# Side-chain swaps in a minibinder against nicotinate-nucleotide adenylyltransferase

Target, nicotinate-nucleotide adenylyltransferase from Cyanobacteriota: MVEGNARAIALFGTSADPPTLAHGAILSQLARRFDWVAVWASDNPFKPQQTAIEHRTCMLQLAIASVNIPQANVGLHQELSSPRTWETLCRARARWGPSAALTLVVGSDLVGQIPQWYASRQLLRAVRLLVVPRPGYPMTAHDFEAIRRLGGQPEAAPFQVPAVSSTAYREQQAAGAVADPVEAYIRRHRLYACQNVAST

Starting binder, 83 residues: SPKLTEEEVRAQAETLTANYLNMLAGKSVPAAPLKNFAKALGVSAGNDALATILEQMEAVKDKKTKEEKVEKAFNSFMELNRR

The site combines helical surfaces with an exposed stretch of backbone. Binder G26, V29 and A31 form main-chain hydrogen bonds with target E79, L76 and V74, respectively. Nearby, binder M23 and L34 rest against the target helix that carries Q61 and A65. The binder's third helix lays L50 and L54 across a patch that includes target L62, P181 and Y185, while its E55 and E58 form salt bridges with target R188.

All structures and outcomes here come from computation, and none from experiment. Each variant is built on the best design so far, called the baseline, and is compared with it. Swaps always refer to binder residues.

## 1. The loop after helix 1, with helix 3

K27→F + S28→H + E58→D ranks far worse, and the model cannot place the binder reliably. In the baseline, loop residue K27 only grazes the target, whereas S28 lies against target H77 and E58 pairs with target R188. Aspartate keeps the charge but may be too short for that salt bridge. The two new rings could also crowd the loop.

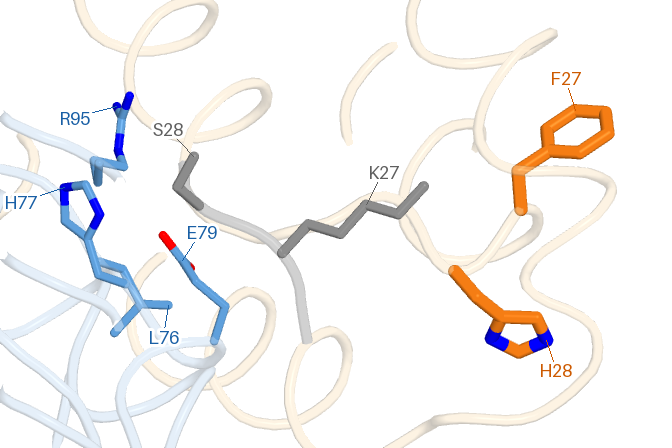
S28→H and K27→F overlaid on the baseline pose near target L76, H77, E79 and R95, with old side chains gray, new ones orange and target residues blue. Only one of the repeated predictions is pictured each time, with dashes for its possible hydrogen bonds; only those that persist from model to model count as bonds in the text.

## 2. Helices 2 and 3

With A31→H + E58→Q, predicted affinity falls sharply, and no dependable binding mode emerges. Binder A31 sits against target I64 while its backbone bonds to target V74, an arrangement that may leave little room for histidine. Glutamine at 58 can still hydrogen-bond but lacks the charge for a salt bridge.

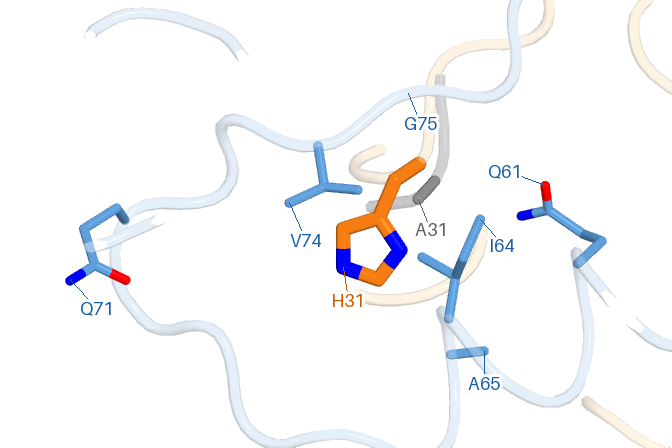
A31→H with target Q61, I64, A65, Q71, V74 and G75.

## 3. A proline, a lysine and a leucine

P30→I + K35→S + L50→F is predicted to destabilize the complex greatly, leaving its geometry uncertain. Binder P30 makes little contact, but its ring may stiffen the loop between two backbone bonds. Serine probably cannot reach the target V67 backbone as K35 does, and phenylalanine may fit poorly where L50 meets target A65 and P181.

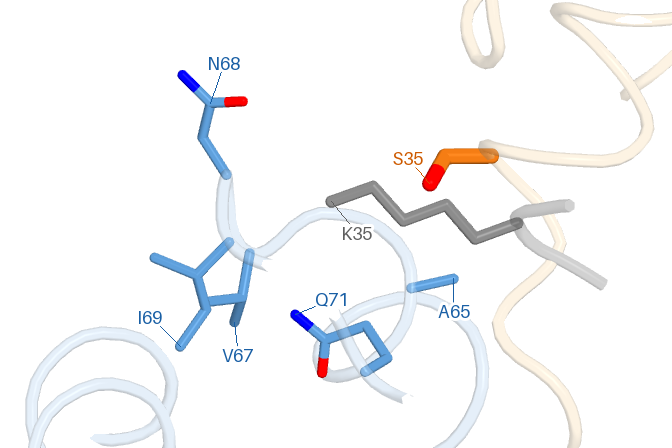
K35→S overlaid on the baseline pose beside target A65, V67, I69 and Q71.

## 4. The face toward target A65 and P181

The modelled interaction gets much weaker with L34→F + K35→L + A51→Y, and the binder has no well-defined position. Binder L34 and K35 both lean on target A65, and leucine cannot supply the lysine's side-chain hydrogen bond. A51 lies at the edge of contact with target L62, P181 and A184, where tyrosine may be too large.

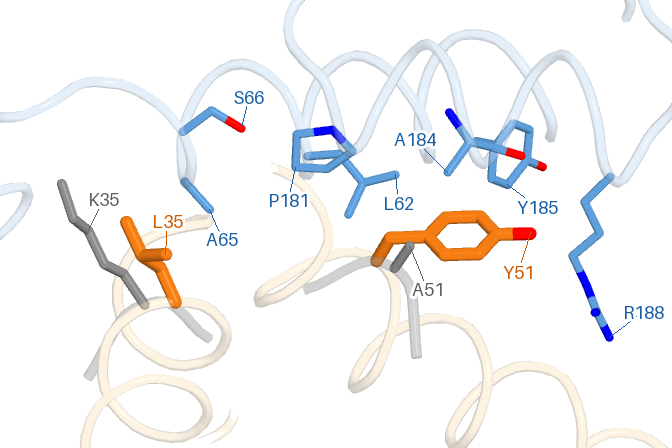
A51→Y and K35→L overlaid on the baseline pose near target L62, A65, P181 and Y185.

## 5. Loop position 29 and two polar residues

V29→F + N47→M + E55→T ranks far below the baseline, without a trustworthy model of the complex. Binder V29 bonds to target L76 through its backbone, so a ring there would presumably act by shifting the loop. Methionine replaces the amide beside target D180 and P181, and threonine gives up the E55 salt bridge to target R188.

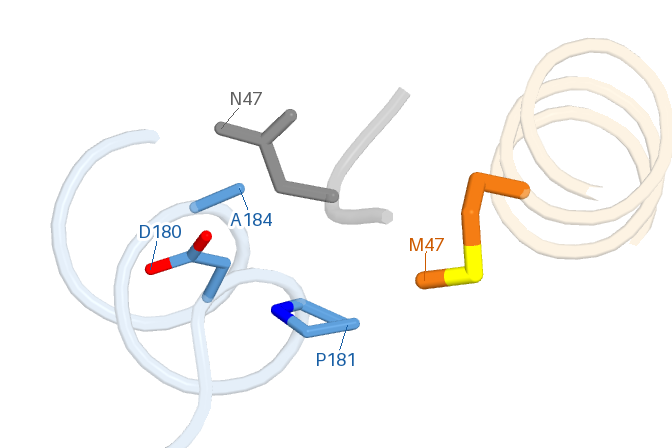
N47→M overlaid on the baseline pose beside target D180, P181 and A184.

## 6. Three helices at once

K35→F + T52→F + K69→R ranks better and becomes the baseline. Binder F35 keeps the lysine's contact with target A65 and trades the hydrogen bond to target V67 for packing against target Q71. Elsewhere, binder A31 loses touch with target I64.

A broad ring can cover surface with less loss of flexibility than a lysine, which makes F35 a plausible source of the gain. Positions 52 and 69 make no lasting target contact before or after, although indirect contributions remain possible.

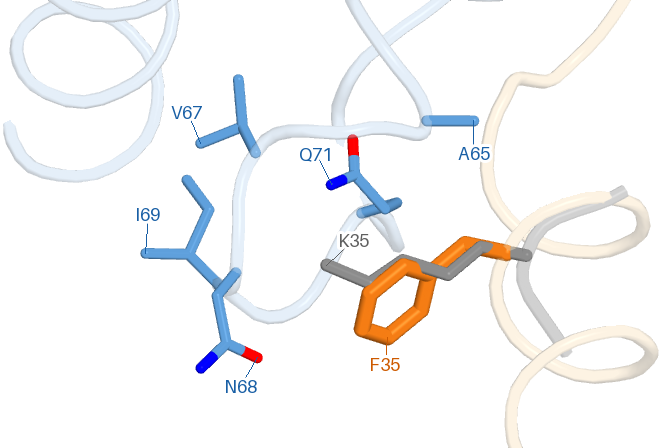
K35→F with target A65, V67, N68, I69 and Q71.

## 7. Helix 2 and the following loop

Predicted affinity drops steeply with F37→L + S44→D, and the binder's placement becomes unreliable. Neither original residue touches the target consistently, so the contacts do not explain this. One possibility is that these positions support the binder's own fold.

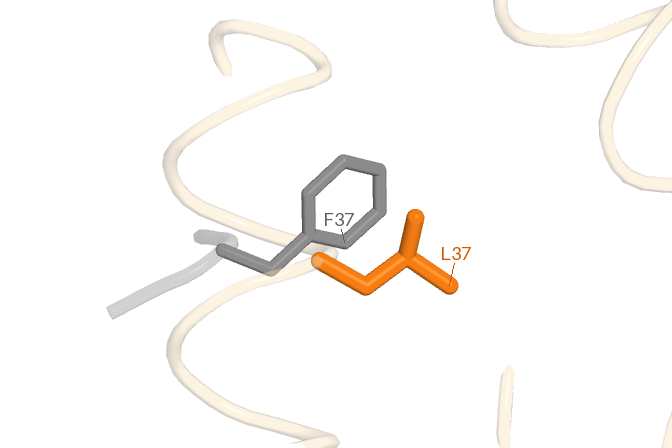
F37→L, with no target residue close enough to be drawn.

## 8. Longer side chains at 28, 29 and 51

S28→R + V29→M + A51→L is predicted to be strongly destabilizing, and the model settles on no clear arrangement. In this baseline, binder S28 hydrogen-bonds to target R95, so arginine would bring like charges together. V29 supplies the backbone bond to target L76. A51 now touches target P181, which may leave too little space for leucine.

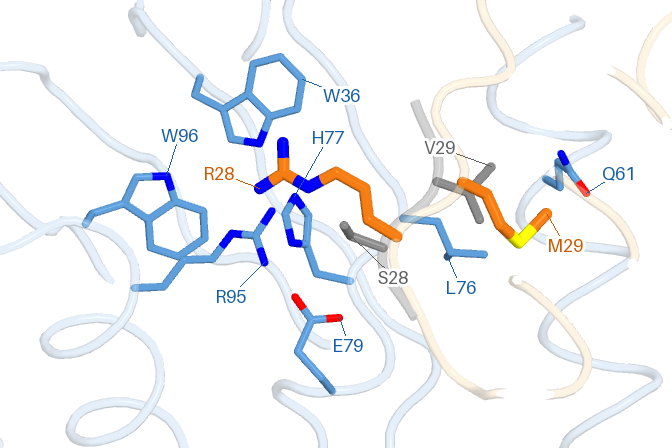
S28→R and V29→M overlaid on the baseline pose near target L76, H77, E79 and R95.

## 9. Two methionines and a tryptophan

For K27→M + L34→W + E55→M, the modelled interaction is much weaker and the docking is uncertain. Binder K27 only brushes the target, and E55 lies along target R188, where methionine offers no complementary charge. Tryptophan may overfill the space L34 occupies against target Q61 and A65, as phenylalanine may have done in variant 4.

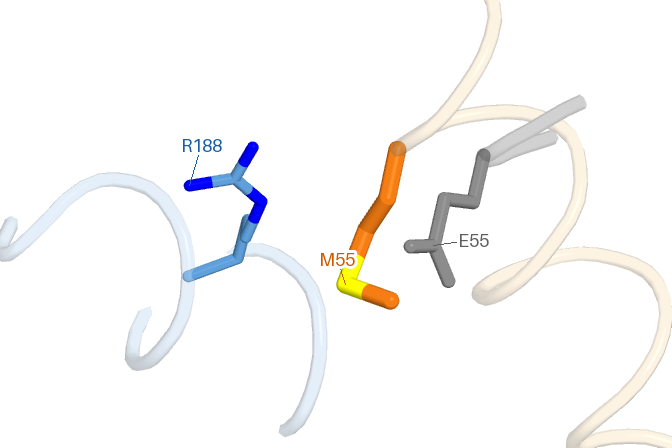
E55→M beside target R188.

## 10. Helices 3 and 4

N47→D + K72→I ranks far worse. Binder N47 rests on target D180 and P181, but D47 keeps only a faint contact with P181. Binder F35 also loses target Q71, and binder E58 loses its salt bridge to target R188. Repulsion between the two aspartates is a reasonable guess, though position 72, which stays off the interface, could act through the fold.

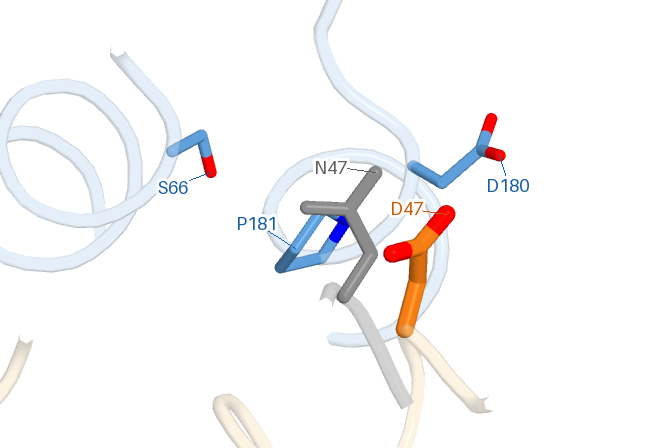
N47→D with target S66, D180 and P181.

## 11. The N-terminus and position 47

S1→M + N47→D brings a large fall in predicted affinity, this time with no credible docked structure. Binder S1 has no persistent target contact. Suspicion therefore falls again on the charge introduced near target D180, although that swap is never tested alone.

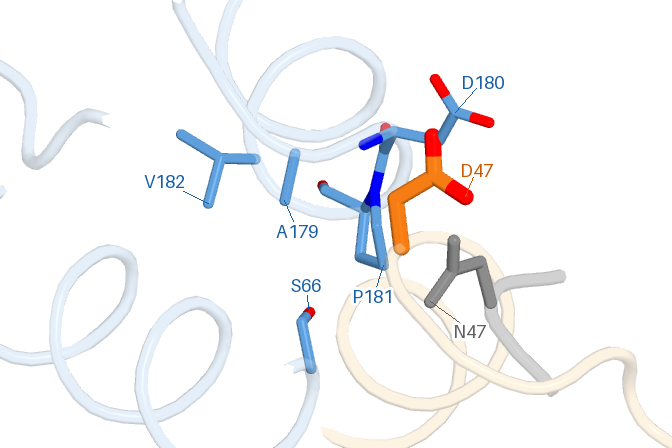
N47→D overlaid on the baseline pose near target S66, D180 and P181.

## 12. Larger residues at three contact points

With M23→Y + S28→M + L50→W, the design ranks much worse and its orientation on the target is unresolved. Binder M23 fits among target T57, Q61 and L76, and L50 against target A65 and P181. Rigid rings may not adapt to either space. Methionine at 28 also removes the hydroxyl available to target R95.

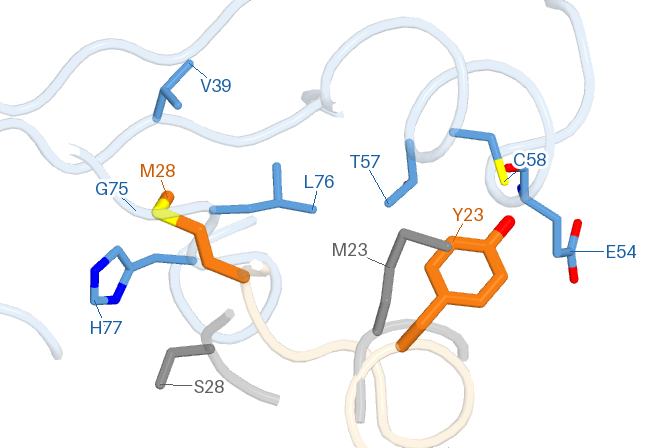
S28→M and M23→Y overlaid on the baseline pose near target T57, C58, L76 and H77.

## 13. Positions 45 and 47

A45→P + N47→D leaves predicted affinity about the same, so the baseline stays. D47 again makes only marginal contact with target P181. Unlike the alanine it replaces, binder P45 meets target S66, through both packing and a backbone hydrogen bond, and binder L24 gains a contact with target E54. These additions may offset a cost from D47, which is evidently tolerable in this setting.

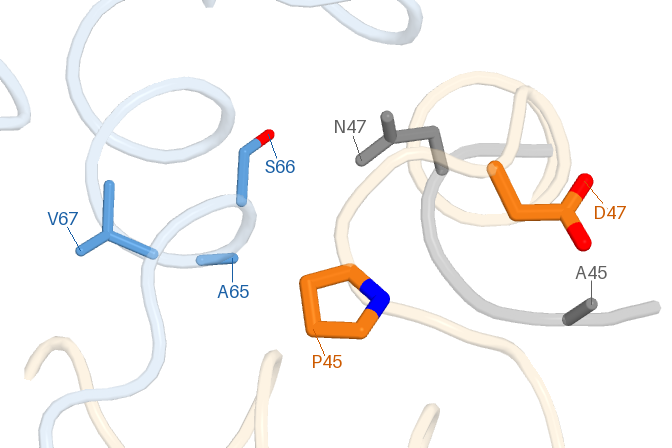
A45→P and N47→D near target A65, S66 and V67, with the old binder overlaid on the new pose.

## 14. Positions 35 and 47

F35→L + N47→D is predicted to destabilize the complex severely, and no convincing binding mode remains. Leucine offers less surface than the binder ring that spans target A65 and Q71. However, D47 has already accompanied large losses with F35 intact, so the leucine's share is unknown.

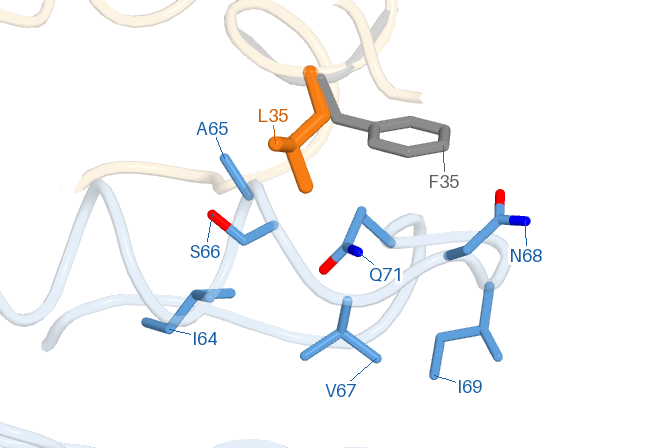
F35→L overlaid on the baseline pose beside target A65, V67, I69 and Q71.

## 15. Positions 45 and 48

The modelled interaction gets much stronger with A45→P + D48→F, and this variant becomes the baseline. Binder P45 only skims target A65, and position 48 has no stable target contact as either residue.

The contacts change mainly elsewhere. Binder L50 leaves target A65 for target L62 and Y185, binder A31 gains target Q71, and binder L34 loses target Q61 and A65. This suggests that the binder reseats with L50 in more hydrophobic surroundings. Proline often suits the start of a helix and may encourage the shift, but neither swap is isolated.

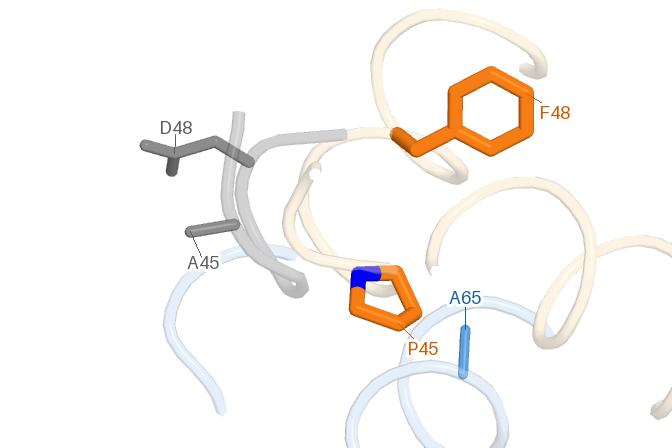
A45→P and D48→F near target A65, with the old binder overlaid on the new pose.

## 16. Positions 35 and 49

F35→N + A49→Y ranks worse, and the baseline is kept. Binder F35 lies against target I69 and Q71, whereas the small, polar N35 merely grazes target N68 and I69. Binder A31 loses target Q71 as well.

Y49 makes firmer contact with target A65 than alanine does, binder V29 gains packing with target L76, and binder E58 regains its salt bridge to target R188. Losing the ring at 35 plausibly outweighs these gains, though the tyrosine may carry its own cost.

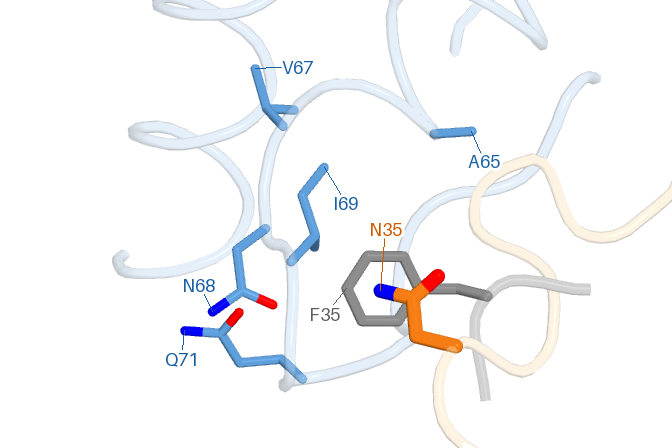
F35→N with target A65, V67, N68, I69 and Q71.

## The best design and what the target favors

Variant 15 is the best overall. It carries K35→F + A45→P + D48→F + T52→F + K69→R, ranks far better than the start and has a confidently predicted interface.

Final binder: SPKLTEEEVRAQAETLTANYLNMLAGKSVPAAPLFNFAKALGVSPGNFALAFILEQMEAVKDKKTKEERVEKAFNSFMELNRR

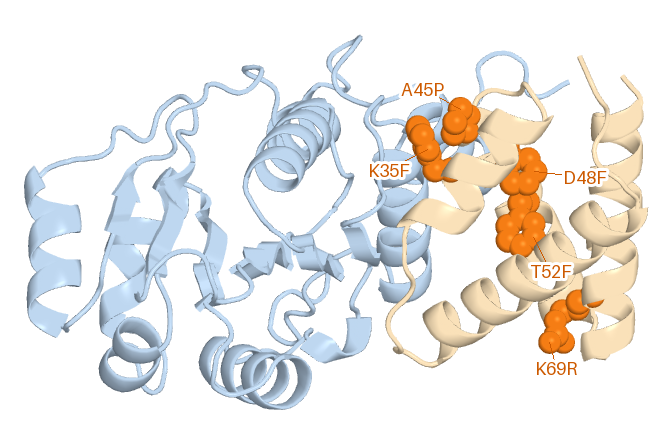
The whole final complex, with the target pale blue, the binder pale orange and side chains that differ from the start as orange spheres.

The predictions favor a binder that pairs its backbone with the target's, through binder G26, V29 and A31 opposite target E79, L76 and V74. Small side chains appear to suit this stretch at binder 31 and at 28, where serine touches target H77 and hydrogen-bonds to target R95.

Hydrophobic side chains carry most of the rest. Binder M23 sits among target T57, Q61 and L76, and an aromatic ring at binder 35 covers target I69 and Q71. On helix 3, flexible nonpolar residues L50, I53, L54 and M57 together cover target C58, L62, P181 and Y185. P45 and F48 are favored as a pair, despite making little direct contact. Salt bridges to target R188 seem less essential, since the best design has no steady one.

Because every variant combines swaps, the cautions are inferences. The predictions argue against rings at binder 23, 31, 34 and 50, larger residues at 28, 29 and 51, and smaller ones at 35. They also disfavor aspartate at binder 47, near target D180, which is tolerated only alongside P45.